The target is a putative bacterial protease.

Target sequence: MDKQTEGTVVSVKKQWWLKVNTKMLRMGPLDGTTFPHIAKVKYSVDGTEYSKLVWINAGHPVPKVGDTVHVRYRSDKPKKAKVL

Starting nanobody, numbered sequentially along the chain: EVQLVESGGGVVQPGGSLRLSCAASGFTVDVYLDSWVRQAPGKGPEWVSSIFYDGDPILYADSVKGRFTISRDNSKNTLYLQMNSLRPEDTALYYCARDDGDYYGDSDDPGFGHSSQGTLVTVSS

All structures and shifts in binding described here come from computation, not experiment.

## Candidate 1

Q: The binder's Tyr32 grazes target Leu53, and its Phe52 rests against target Leu53 and Trp55. What does Tyr32Glu + Phe52Trp do?

A: The pair is predicted to weaken binding and is dropped. No reliable pose emerges, and neither replacement can be singled out.

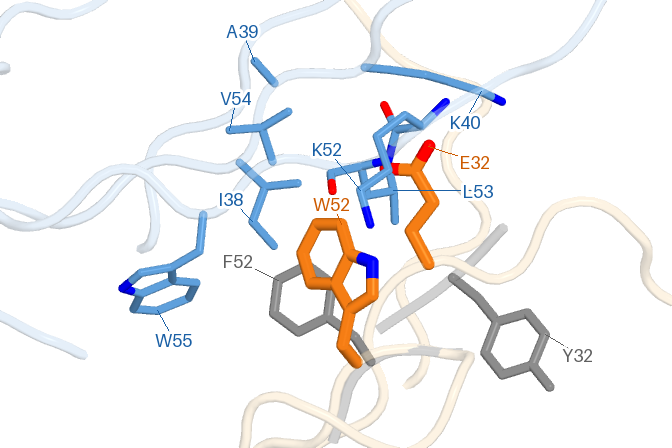
Tyr32Glu + Phe52Trp overlaid on the earlier pose near target Leu53 and Trp55, with old side chains gray, new ones orange and target residues blue. In every panel, a dashed line is a polar contact in that particular model; the text follows the consensus of the predictions, so the two can differ.

## Candidate 2

Q: Binder Phe112 lies against target Trp17. How does Phe112Met fare?

A: It is predicted to be tolerated, with no real gain, so Phe112 stays. Methionine also meets Trp17, suggesting that this nonpolar contact needs no aromatic ring from the binder.

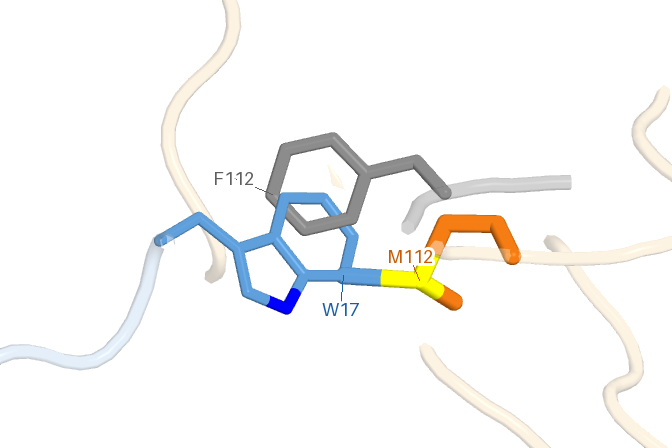
Phe112Met beside target Trp17.

## Candidate 3

Q: Binder Val29 has no consistent contact with the target. What follows from Val29Ser?

A: Predicted affinity rises, making this the best design so far. Ser29 only brushes target Lys40, but binder Tyr53 and Ser107 gain hydrogen bonds to the backbone of target Leu53 and Val12, respectively. Ser107 also meets target Lys13. The small polar residue may help neighboring loops settle.

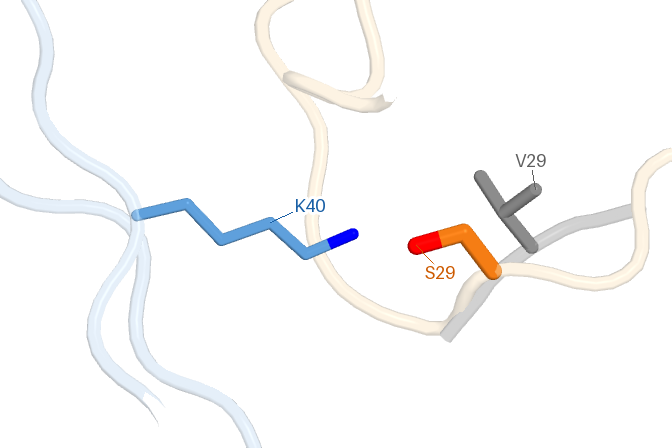
Val29Ser near target Lys40.

## Candidate 4

Q: Binder Val31 sits against target Ser51 and Leu53. What happens with Val31Leu?

A: Predicted affinity falls sharply, and valine stays. The model finds no dependable pose, perhaps because the site has little room for a longer side chain.

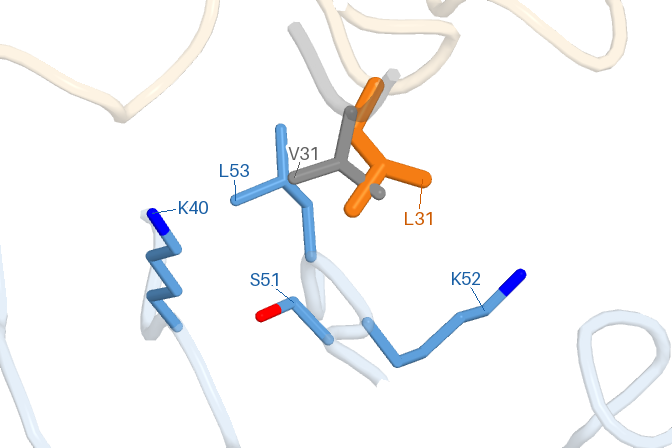
Val31Leu near target Ser51 and Leu53.

## Candidate 5

Q: Binder Leu33 contacts target Trp17 and Ile38. How does Leu33Met compare?

A: It is predicted to strengthen binding and is carried forward. Met33 lies against target Trp55 here, while binder Ser107 loses its contact with target Lys13. A flexible, unbranched chain may fit this hydrophobic patch more easily.

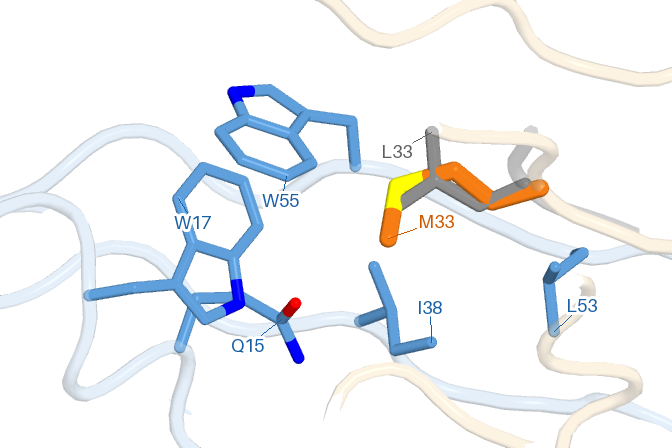
Leu33Met among target Trp17, Ile38 and Trp55.

## Candidate 6

Q: Binder Pro57 rests on target Trp55, and binder Asp106 skims target Val12 and Val65. What is the effect of Pro57Met + Asp106Val?

A: The pair is predicted to destabilize the complex and is set aside. Both positions keep their partners, and gains elsewhere include a salt bridge from binder Asp56 to target Lys52. However, binder Tyr53 loses its hydrogen bond to target Leu53, which may outweigh them.

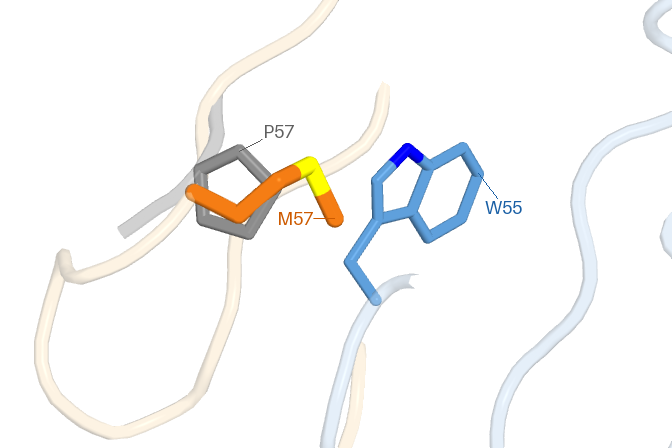
Pro57Met beside target Trp55.

## Candidate 7

Q: What does Pro57Val alone do, at the binder position touching target Trp55?

A: This candidate is less likely to bind, by the model, and is not kept. Valine still reaches Trp55, but binder Tyr53 again loses its hydrogen bond. Proline's rigid ring may help position that loop in this design.

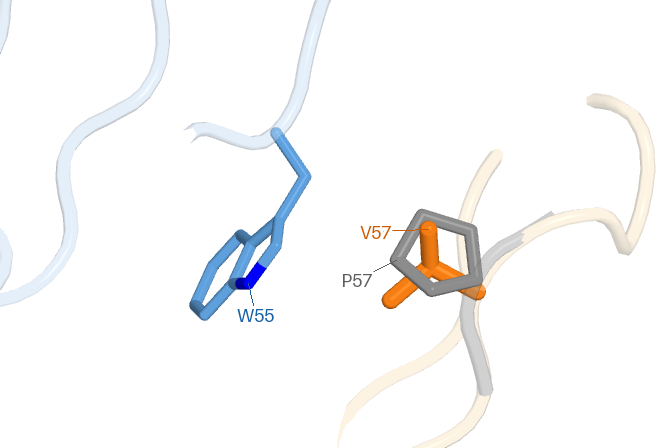
Pro57Val beside target Trp55.

## Candidate 8

Q: Binder Asp106 lightly touches target Val12 and Val65. How does Asp106Trp turn out?

A: It is predicted to be very damaging, so aspartate remains. Tryptophan finds no lasting partner, and binder Tyr103 loses contact with target Ser11 and Lys13. The bulky ring probably disturbs the loop.

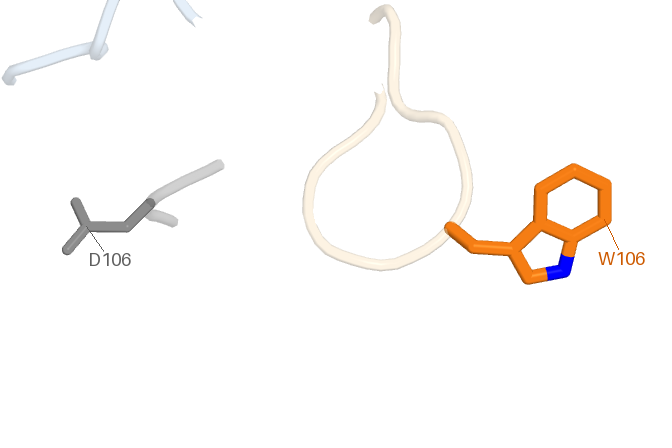
Asp106Trp, with the old binder overlaid on the new pose and no target residue close enough to draw.

## Candidate 9

Q: Binder Tyr53 leans on target Leu53 and hydrogen-bonds to its backbone, while binder Ser107 pairs backbone to backbone with target Val12. What comes of Tyr53Ile + Ser107Asp?

A: Predicted affinity falls steeply, and the pair is discarded. Neither new residue holds a steady target contact. Losing two backbone anchors is a plausible cause, though each replacement's share is unknown.

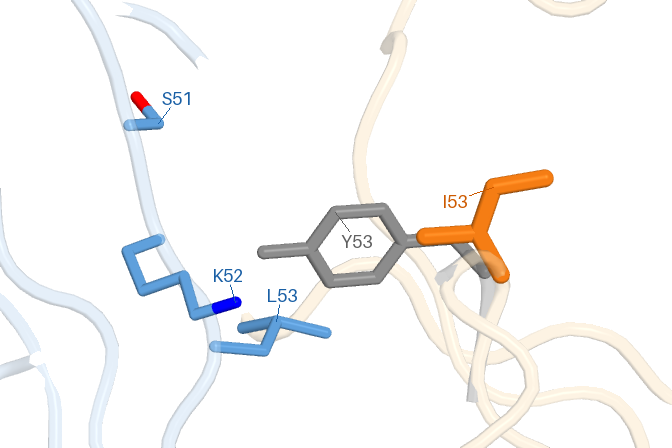
Tyr53Ile near target Ser51, Lys52 and Leu53.

## Candidate 10

Q: Binder Val31 contacts target Ser51 and Leu53, and binder Asp106 grazes target Val12 and Val65. What does Val31Tyr + Asp106Tyr bring?

A: It is predicted to weaken binding greatly and is dropped. Tyr31 keeps both partners, hydrogen-bonds to the Ser51 backbone and reaches target Lys79, while Tyr106 settles against Val12. Despite further gains nearby, binder Asp100 and Gly101 lose backbone hydrogen bonds to target Lys40 and Ser11. The rings may make new contacts at the expense of the overall fit.

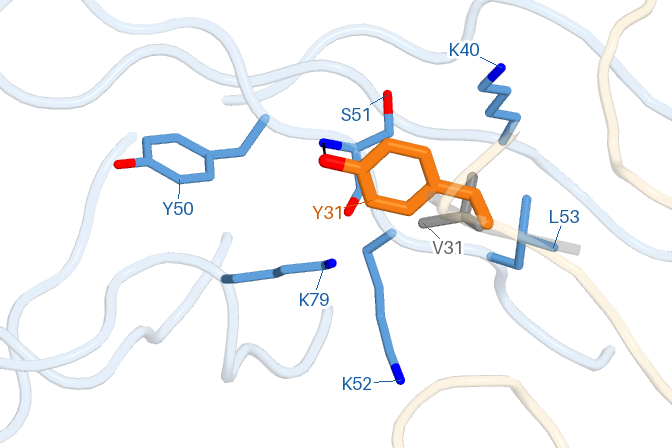
Val31Tyr among target Ser51, Leu53 and Lys79.

## Candidate 11

Q: The binder's Ser50 and Pro110 both brush target Trp17, and Pro110 also skims target Trp16. How does Ser50Tyr + Pro110Leu fare?

A: By the model, this candidate is far less likely to bind, so neither replacement is kept. Crowding or lost loop rigidity could be responsible, but there is no trustworthy pose to check.

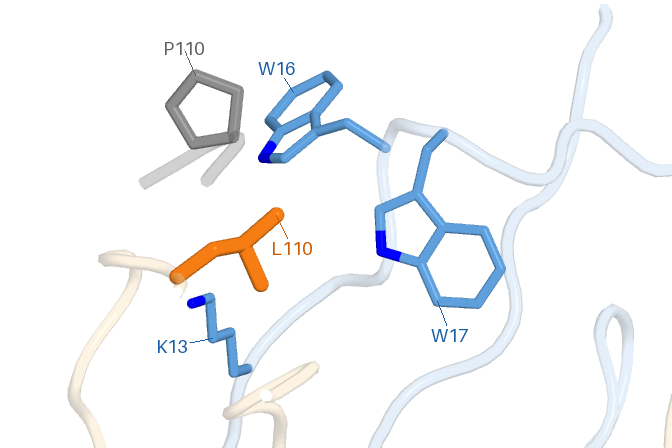
Pro110Leu overlaid on the earlier pose near target Trp16 and Trp17.

## Candidate 12

Q: Binder Phe52 nestles among target Ile38, Leu53, Val54 and Trp55, while binder Gly105 just reaches target Val10, Ser11, Val12 and Val65. What happens with Phe52Ser + Gly105Arg?

A: The pair is predicted to destabilize the complex severely and is rejected. Neither new residue engages the target consistently, and the binder shifts. Serine may leave the hydrophobic patch uncovered, and arginine may not fit where glycine does.

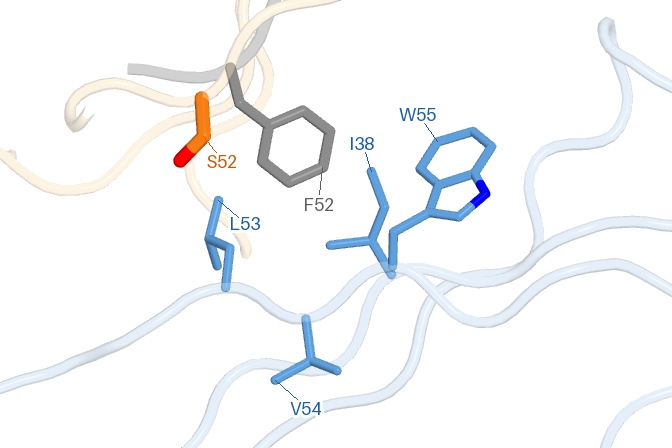
Phe52Ser near target Ile38, Leu53, Val54 and Trp55.

## Candidate 13

Q: Binder Phe52 covers that same patch, and binder Phe112 meets target Trp17. What follows from Phe52Tyr + Phe112Val?

A: Predicted affinity falls a long way, so both phenylalanines stay. No pose is convincing. Burying a hydroxyl at 52 or shortening the side chain at 112 could each be costly.

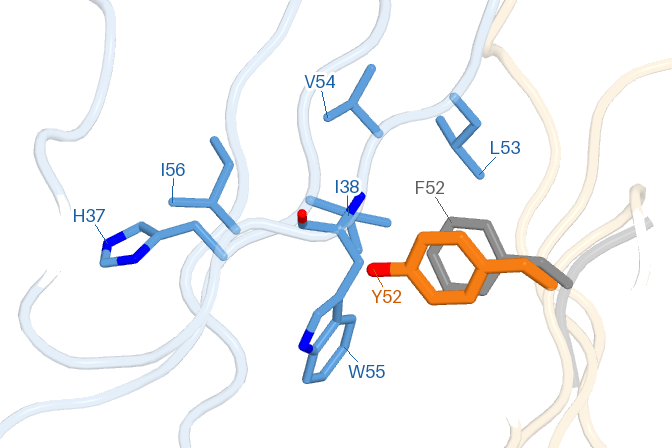
Phe52Tyr overlaid on the earlier pose near target Ile38, Leu53 and Trp55.

## Candidate 14

Q: Binder Asp109 makes glancing contact with target Lys13 and Trp16. What does Asp109Phe do?

A: Predicted affinity is about unchanged, and aspartate is retained. Phenylalanine finds no regular partner, so this side chain probably contributes little.

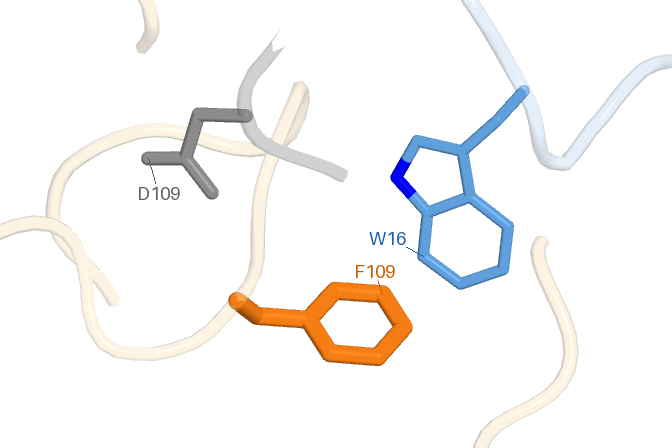
Asp109Phe near target Trp16, with the old binder overlaid on the new pose.

## Candidate 15

Q: Binder Leu59 presses against target Trp55. How does Leu59Trp compare?

A: The replacement is predicted to be highly damaging and is left behind. Trp59 still meets Trp55, but binder Pro57 no longer does, and binder Tyr53 loses its hydrogen bond. The larger ring may push its neighbors aside.

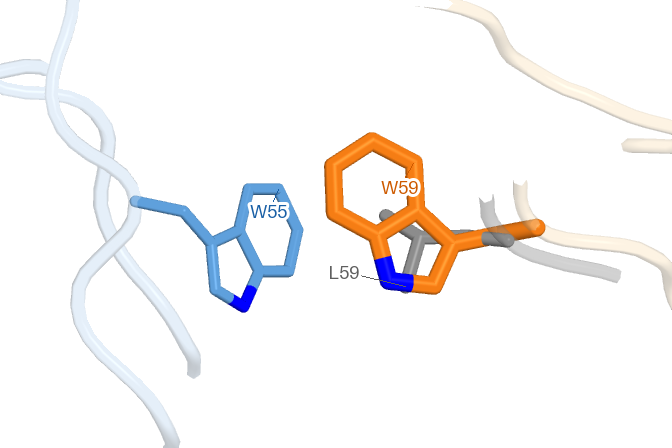
Leu59Trp beside target Trp55.

## Candidate 16

Q: Binder Pro57 touches target Trp55, and the backbone of binder Gly101 hydrogen-bonds to target Ser11. What is the effect of Pro57Val + Gly101Tyr?

A: The pair is predicted to stabilize the complex, giving the best design so far. Val57 stays on Trp55, and Tyr101 lies across target Lys13, Ile38 and Leu53. Binder Tyr104 now reaches target Val10 and Val65. Binder Asp56 gains a salt bridge to target Lys52, while binder Asp102 loses one to target Lys40. Since Pro57Val alone lowers predicted affinity, the gain likely comes from tyrosine filling space that glycine leaves empty.

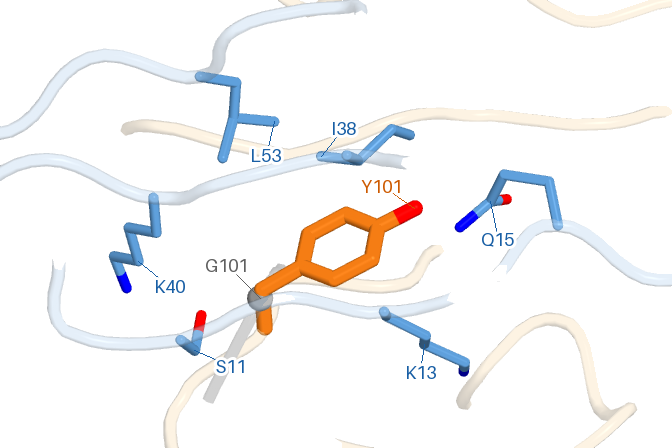
Gly101Tyr among target Lys13, Ile38 and Leu53.

## Candidate 17

Q: Binder Met33 now contacts target Trp17 and Ile38. What comes of Met33Trp?

A: It is predicted to weaken binding, so methionine stays. Trp33 hydrogen-bonds to target Gln15 and touches target Leu18, Ile38 and Trp55. The backbone hydrogen bond to target Lys40 passes from binder Asp100 to Tyr101, suggesting that the ring forces a less favorable loop arrangement.

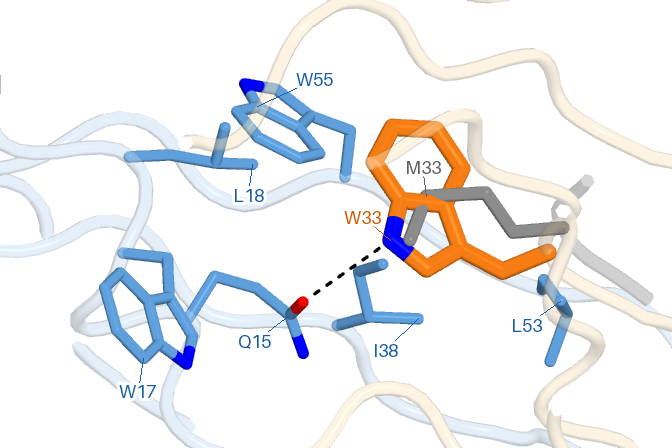
Met33Trp among target Gln15, Leu18, Ile38 and Trp55.

## What this target wants

The best design overall carries Val29Ser + Leu33Met + Pro57Val + Gly101Tyr. Its predicted binding is far stronger than the starting nanobody's, and its interface is modelled with moderate confidence.

Final sequence: EVQLVESGGGVVQPGGSLRLSCAASGFTSDVYMDSWVRQAPGKGPEWVSSIFYDGDVILYADSVKGRFTISRDNSKNTLYLQMNSLRPEDTALYYCARDDYDYYGDSDDPGFGHSSQGTLVTVSS

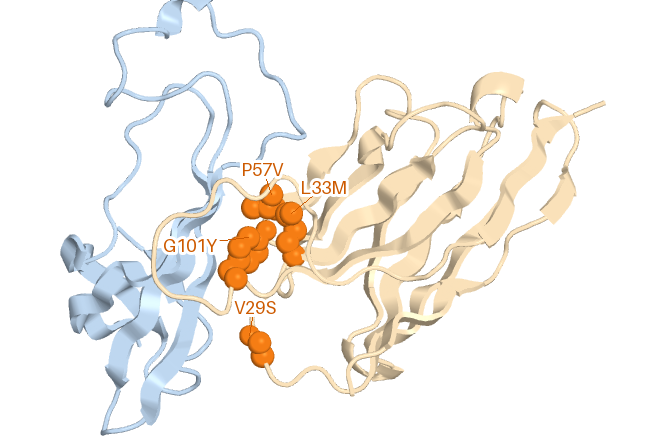
The final complex, with the target pale blue, the binder pale orange and side chains that differ from the start as orange spheres.

The predictions favor closely fitted nonpolar coverage of target Ile38, Leu53 and Trp55. The binder supplies it with compact Val31, flexible Met33, medium-sized Leu59 and the rings of Phe52, Tyr53 and Tyr101. Binder Trp47 and Phe112 cover target Trp17, and methionine is tolerated at 112. At the margin, serine is preferred to valine at binder position 29.

Around this core, the favored model pairs acidic side chains with target lysines: binder Asp30 with Lys79, Asp54 and Asp56 with Lys52, and Asp99 with Lys13, although none of these is varied here. It also has hydrogen bonds from binder Tyr53, Gly105 and Ser107 to the target's backbone.

The predictions argue against enlarging binder Val31, placing tryptophan at 33, 59 or 106, or making Pro57Val on its own. Every candidate that replaces Phe52 or Tyr53 also loses predicted affinity, though always alongside a second replacement. Added bulk appears to pay where there is empty space, as at 101, and to cost where it displaces neighboring contacts.